The surface we are looking at is the face of a helix, together with the loops and a stretch of strand beside it. It offers small hydrophobic side chains, a few charges and some exposed backbone, and it belongs to our target, the UPF0102 protein E6G52_00030 from Actinomycetota.

Here is the target: MAPHGARASLGRAGEDAAAALYARRGFRIVARNWRCALGELDLIVEREGTFIFCEVKARRGDGFGGGYEAVTARKQRKLRQLAEVFVATVPVPHGNLRFDVASVHVGTSGTSVELFEDAF

And here is our starting binder, a 119-residue nanobody: QLQLVESGGGLVQPGGSLRLSCEASGFAIGTYPNGWYRQAPGKQRELVAFIGSGGYIVYADSVKGRFTISRDNAKNTVYLQMNSLRPEDTAIYYCAALRLGRRRIPFYWGKGTPVTVSS

Backbone model:
């Protein structure tokens, strides 16, 4: 049997949880880990012409939350540049843009998602 | 009013070169993301080359190494140097600018300049 290291990474578990939250709220998942030469956007969702670019912050932790690390000004600028490339590349009707942060704690007793809408 | 005017298109043989120009008026081209798109008959408009607000440059994979985007802020003009042209580059080429707002990103388009690459 070939060696097999298929594991859910902490990042993937966080993205799955965030994507599920948006889906329950009626958003369409446009892309996950959307990549271009400048980097990667974790999660892109859409509803009624509003596109949301969600940065996912995942941590291991059993059943408790905590503060999430703020997205630095440098990261905010990078994420906005990536959003510019996405909008320039994807031929979709444009409406509103929003940047969210999802703070995800993945523990043995479950996964919790705290969503910070319009975070920056 | 914001305007973008393309020029430099025409008929060229495979392997040839063209330089497209896009002059902006009503705004400073260097303050907005801008670039070039193209649309072949029966196809959707696609990105060719793009300069972001931070100066970063993106090319479509199909044109990397053959096309070069540049900008002259003093002339308020963005350029597309097209080398090693192929028949599949035949399209109407459009200059575009994105006016990045906090809540909306409207596109501003030029009228287009046709490029035909054929023997």

We number residues sequentially along each chain, with no antibody numbering scheme. Mutations are always in the binder, whose binding loops are CDR1, CDR2 and CDR3. All the structures are modeled, and the effects on binding are estimates that no experiment has tested.

## Step 1: F50→W

Owing to F50→W, the complex is predicted to weaken, so we keep the starting design. Either ring at this CDR2 position rests on the target's A88. Tryptophan finds no new partner, and its extra bulk may simply be harder to accommodate.

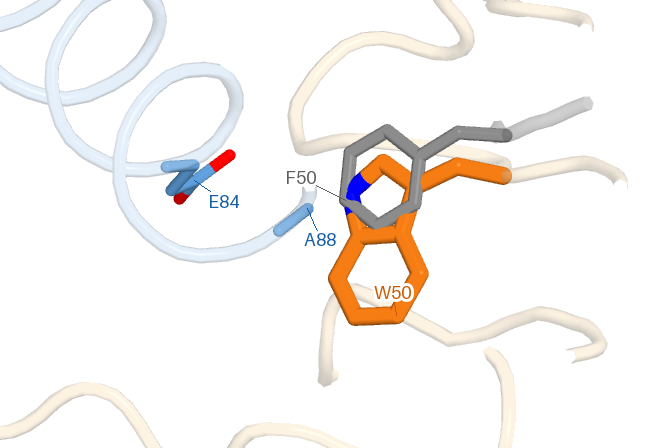
F50→W beside target E84 and A88, with the old side chain gray, the new one orange and target residues blue. These views use one predicted model apiece and draw its polar contacts as dashes; the text follows the consensus of the predictions, so the two can differ.

## Step 2: Y56→R

For Y56→R, the verdict is a binder likely far looser than the start, and we drop it. This CDR2 tyrosine lies against target L38, Q81 and V85, hydrogen bonding to E84 and the Q81 backbone. With arginine, the binder cannot be placed reliably, so we can only suspect that a charge suits this partly hydrophobic patch poorly.

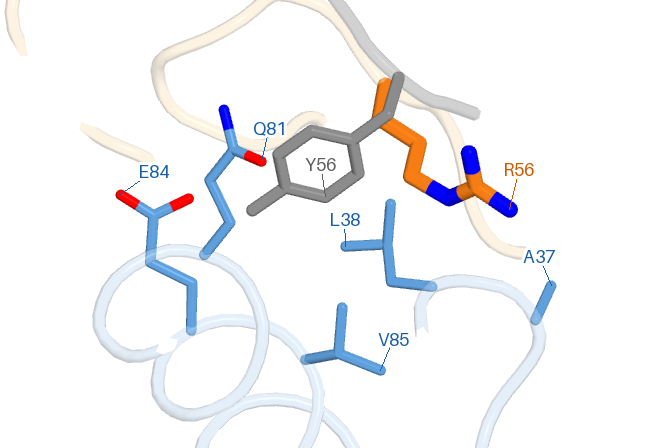
Y56→R with target A37, L38, Q81, E84 and V85.

## Step 3: Y56→P + R103→S + P106→S + F107→R

According to the prediction, Y56→P + R103→S + P106→S + F107→R makes the binder better at holding the target, and this becomes the best design so far. In CDR2, proline keeps contact with target L38 and Q81 but gives up tyrosine's hydrogen bonds.

In CDR3, S103 pairs backbone to backbone with target L97, which the arginine only brushed, and S106 grazes target P93. Where F107 leaned on target V87 and H94, R107 hydrogen bonds to the backbone of V87 and V92. Those new bonds plausibly help, but we cannot credit any one mutation.

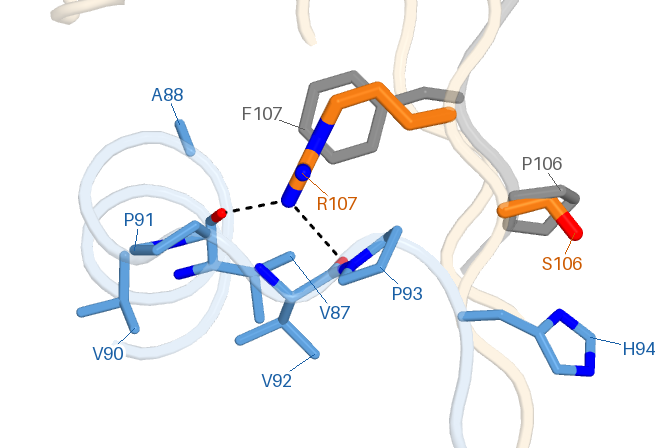
F107→R and P106→S near target V87, V92, P93 and H94.

## Step 4: P56→I

P56→I is expected to improve binding, and we carry it forward. Isoleucine loses proline's contact with target Q81 but stays on L38, a natural partner for an aliphatic side chain. Some CDR2 packing disappears, while CDR3 gains contacts with target R80, A83 and E84, so the benefit may come from how the whole binder settles.

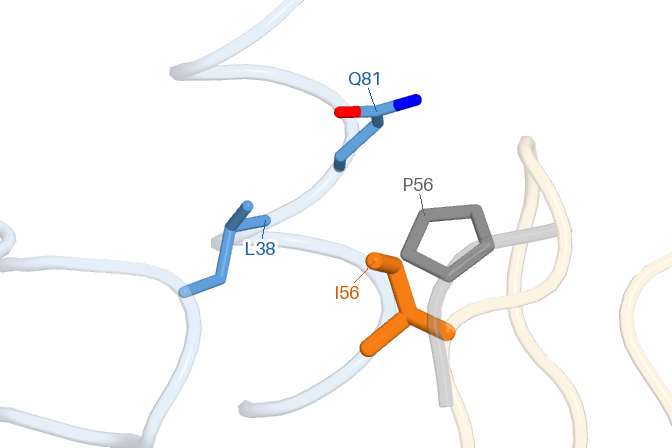
P56→I next to target L38 and Q81.

## Step 5: S103→R

Next we assess S103→R, whose predicted binding is on par with the best design so far. Both residues make the backbone bond to target L97. Arginine adds a salt bridge to target D118, apparently with little net benefit, and serine stays.

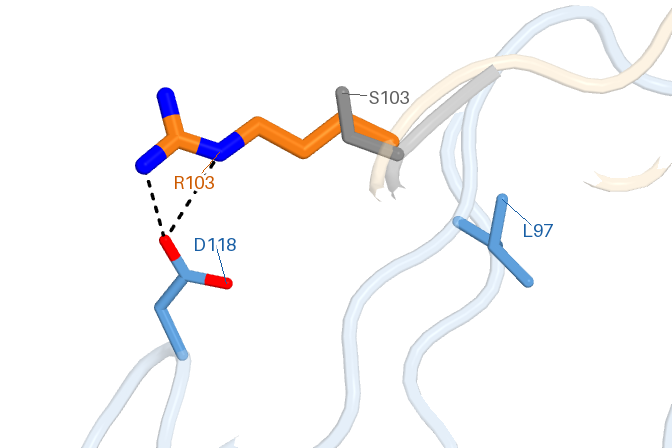
S103→R with target L97 and D118.

## Step 6: R107→D

With R107→D, the modeled complex weakens greatly, so we retain arginine. It donates hydrogen bonds to the backbone of target V87, V90 and V92, whereas aspartate merely grazes H94. A carboxylate cannot donate to backbone carbonyls, which probably explains much of the loss. The binder's L98 also loses some packing on the helix.

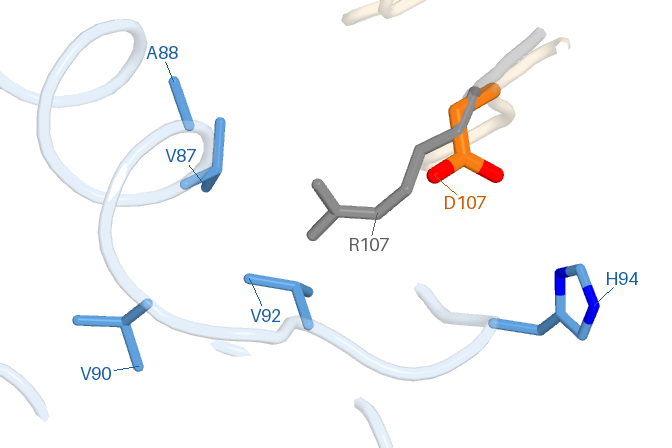
R107→D near target V87, V90, V92 and H94.

## Step 7: P33→K + G101→K + R102→E + I105→Y

P33→K + G101→K + R102→E + I105→Y comes out likely level with the best design so far, and is not adopted. In CDR1, lysine touches target E84 as proline did. In CDR3, Y105 extends isoleucine's packing to target F51 and H94, but K101 and E102 abandon the links to target R80 and D118. Gains and losses may cancel, or each may matter little.

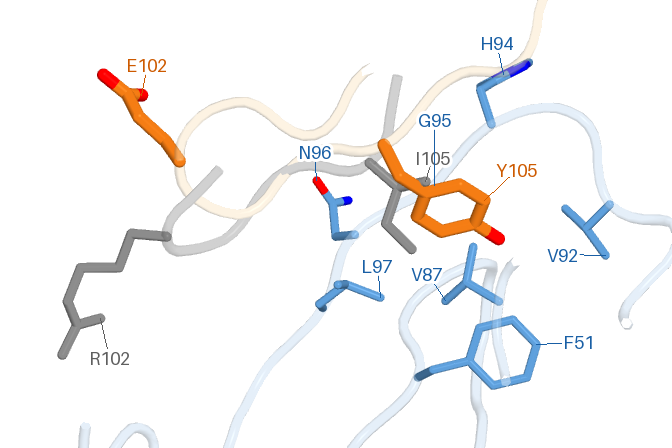
I105→Y and R102→E, with target F51, V87, H94 and L97.

## Step 8: L98→F + L100→P + S103→R + R107→L

The prediction says L98→F + L100→P + S103→R + R107→L leaves the binder worse at holding the target, so we set these CDR3 mutations aside. F98 loses target E84, and P100 gives up leucine's packing on target A83, E84, V87 and L97. L107 touches target P93 but cannot reproduce arginine's hydrogen bonds. Since S103→R was neutral alone, suspicion falls on the other three.

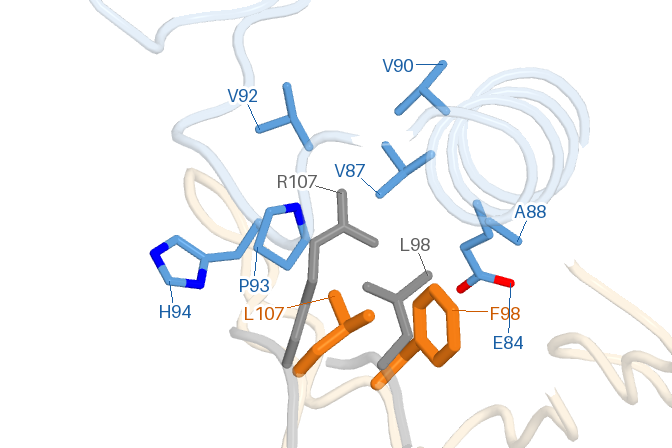
R107→L and L98→F beside target E84, V87, A88 and P93.

## Step 9: L98→H

We expect L98→H to weaken binding, and leucine remains. It spans target E84, V87 and A88, while histidine holds only A88. A more polar, flat ring seems a poorer cover for this part of the helix.

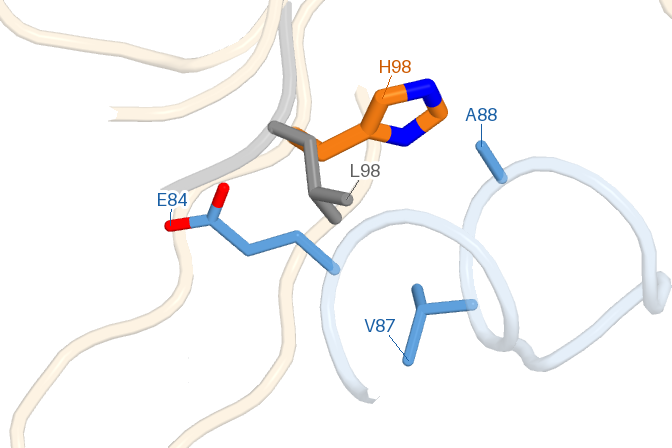
L98→H against target E84, V87 and A88.

## Step 10: V58→F + L100→G + R104→S + I105→L

The variant now is V58→F + L100→G + R104→S + I105→L, and its computed binding is weaker than that of the best design so far. In CDR2, F58 keeps target V85 and adds C36. In CDR3, position 104 stays peripheral, G100 has no side chain to pack with, and L105 no longer packs against target G95 and N96. Lost CDR3 packing is a plausible cause, though not isolated here, and we discard the set.

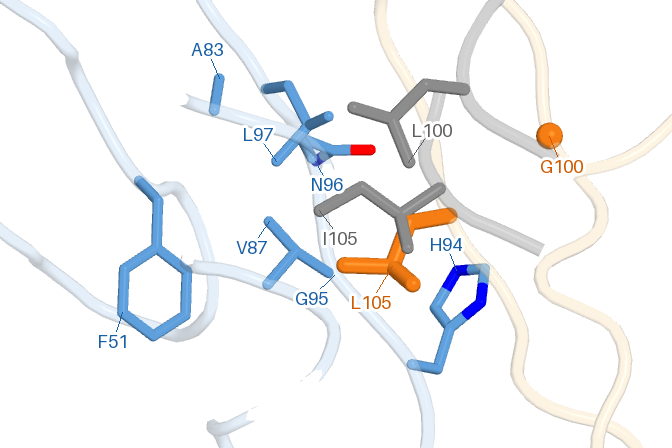
I105→L and L100→G near target A83, V87, G95, N96 and L97.

## Step 11: S53→R + L98→F + G101→T + R107→F

Owing to S53→R + L98→F + G101→T + R107→F, the complex is predicted to weaken, and none is kept. In CDR2, R53 trades serine's hydrogen bonds for a salt bridge to target E84. F98 preserves leucine's partners, T101 loses the bond to target R80, and F107 rests on target V87 and P91 without arginine's bonds. The missing hydrogen bonds may together outweigh the new contacts.

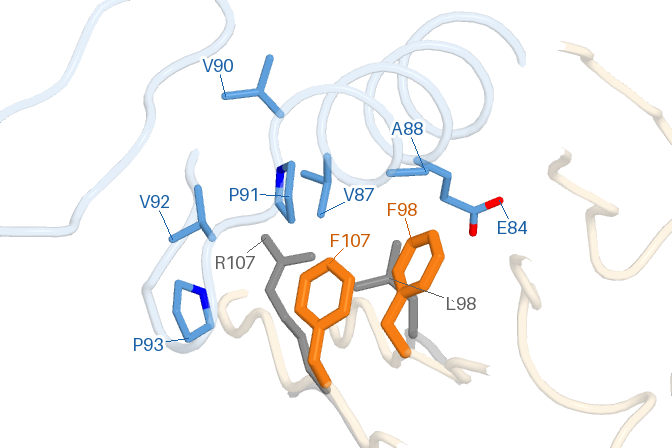
R107→F and L98→F with target E84, V87, A88 and P91.

## Step 12: S53→N

For S53→N, the result is a binder likely on par with the best design so far, so serine stays. Asparagine drops the backbone bond with target Q81 but maintains those to E84. Either small polar residue appears to satisfy that glutamate.

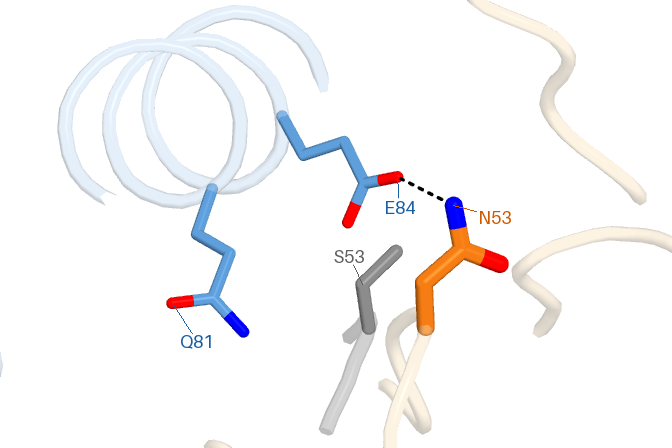
S53→N beside target Q81 and E84.

## Step 13: P33→G

According to the prediction, P33→G gives the binder a better hold, and we adopt it. Proline sits against target E84, while glycine scarcely reaches it. Meanwhile, binder F50 gains packing on target E84 and V85, and binder R102 bonds to the target's F120 backbone. Removing a CDR1 side chain may give other residues room to settle.

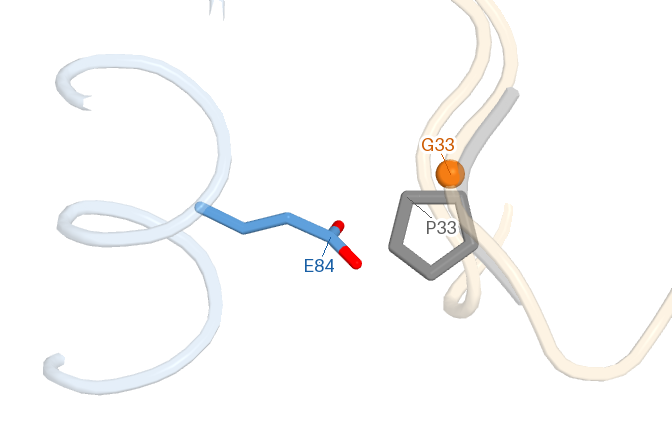
P33→G next to target E84.

## Step 14: R107→H

R107→H is expected to weaken binding, so we stay with arginine. Its hydrogen bond to the target's V87 backbone gives way to a backbone bond with target H94. Histidine is shorter and mostly uncharged, and probably cannot serve the carbonyl at the helix end as well.

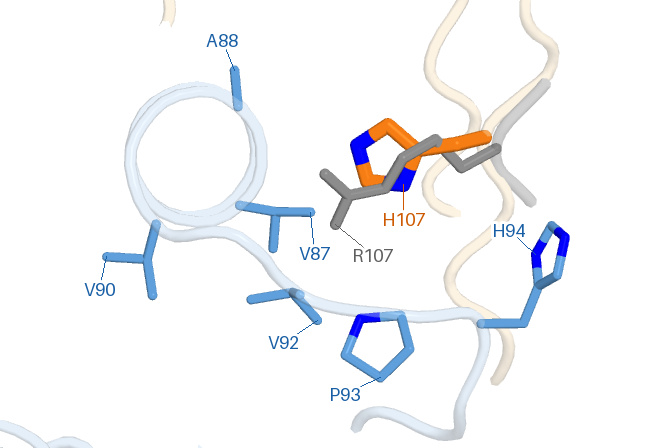
R107→H near target V87, V92 and H94.

## Step 15: I56→L

Turning to I56→L, we find modeled binding comparable to the best design so far, and isoleucine stays. Both isomers contact target L38, and leucine also reaches Q81. Aliphatic character seems to matter more here than where the chain branches.

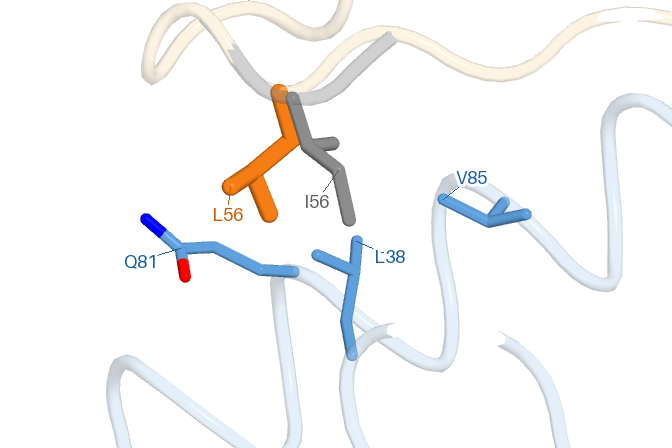
I56→L with target L38, Q81 and V85.

## Step 16: R102→K

With R102→K, the complex is predicted to hold as before, and we keep arginine. Lysine preserves this CDR3 position's backbone bond to target R80 but loses the salt bridge to D118 and the contacts with F120. As in step 5, pairing with target D118 appears to count for little.

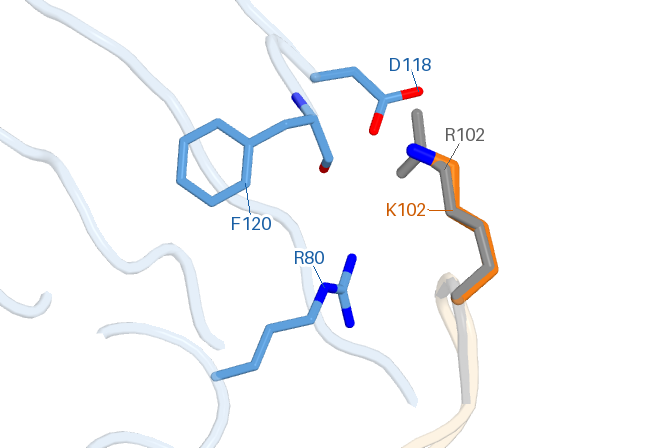
R102→K beside target R80, D118 and F120.

## Step 17: G33→L

G33→L yields a binder likely looser than the best design so far, so glycine remains. Leucine restores packing on target E84, but binder L98 loses its own contact there. That fits the idea that bulk at position 33 gets in the way.

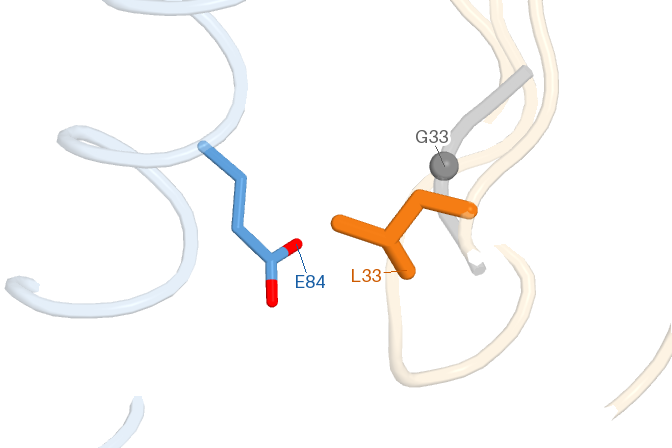
G33→L against target E84.

## Step 18: I105→E

By the prediction, I105→E makes the binder worse at holding the target, and we leave it behind. Isoleucine lies across target V87 and H94 through L97, pairing its backbone with G95. Glutamate engages only H94, probably because its charge is costly to bury against valine and leucine.

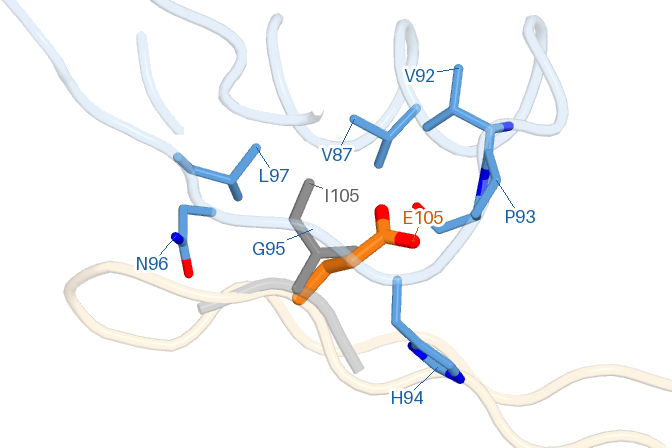
I105→E near target V87, H94, G95, N96 and L97.

## Step 19: G33→H + L98→D + L100→I + R104→L

Here we assess G33→H + L98→D + L100→I + R104→L, and its predicted binding is weaker than that of the best design so far, which stands. H33 adds bulk against target E84, D98 largely leaves the helix, I100 loses target A83, and position 104 remains marginal. Binder S53 also loses its bonds to target E84. Earlier steps make positions 33 and 98 reasonable suspects, but their shares cannot be separated.

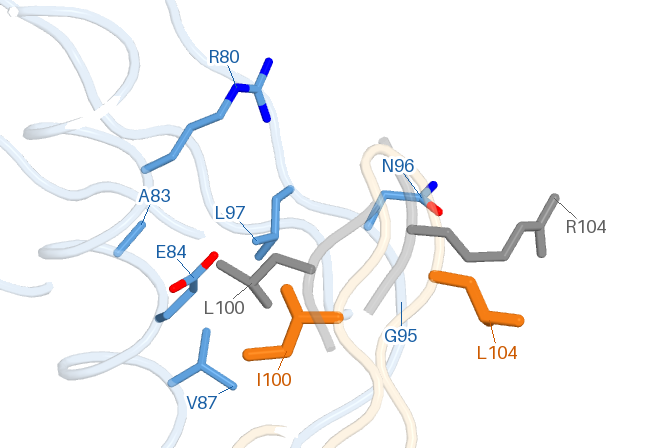
L100→I and R104→L with target A83, E84, V87, G95 and L97.

## What this target wants

The best design overall comes from step 13. It carries P33→G + Y56→I + R103→S + P106→S + F107→R and is predicted to bind far better than the start, with a confidently modeled interface.

Here is its sequence: QLQLVESGGGLVQPGGSLRLSCEASGFAIGTYGNGWYRQAPGKQRELVAFIGSGGIIVYADSVKGRFTISRDNAKNTVYLQMNSLRPEDTAIYYCAALRLGRSRISRYWGKGTPVTVSS

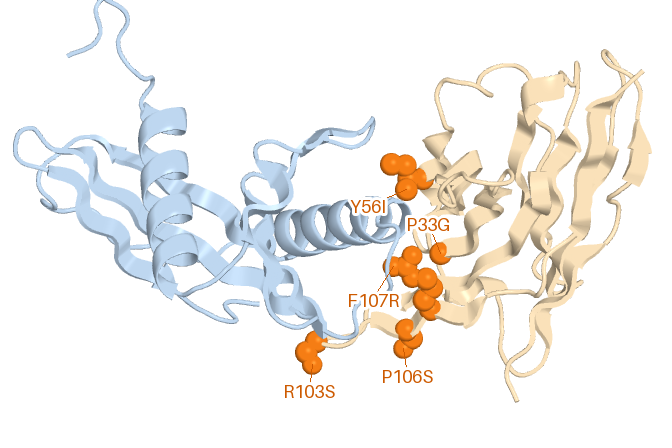
The final complex, with the target pale blue, the binder pale orange and side chains that differ from the start as orange spheres.

The predictions favor a hydrophobic cover over the target's helix and neighboring strand. Binder L98, L100 and I105 surround target V87, while F50 and framework residues Y37 and L47 meet target A88. Isoleucine or leucine at binder position 56 suits target L38.

Around that core, they favor hydrogen bonds: arginine at binder position 107 for the backbone at the helix end, a small polar residue at 53 for target E84, and backbone pairing from 103 and 105 to target L97 and G95. Glycine is preferred at binder position 33, and salt bridges to target D118 seem optional.

Finally, the predictions argue against bulk at binder position 33, tryptophan at 50, arginine at 56, polar replacements at 98 or 105, and giving up the arginine at 107, especially for aspartate.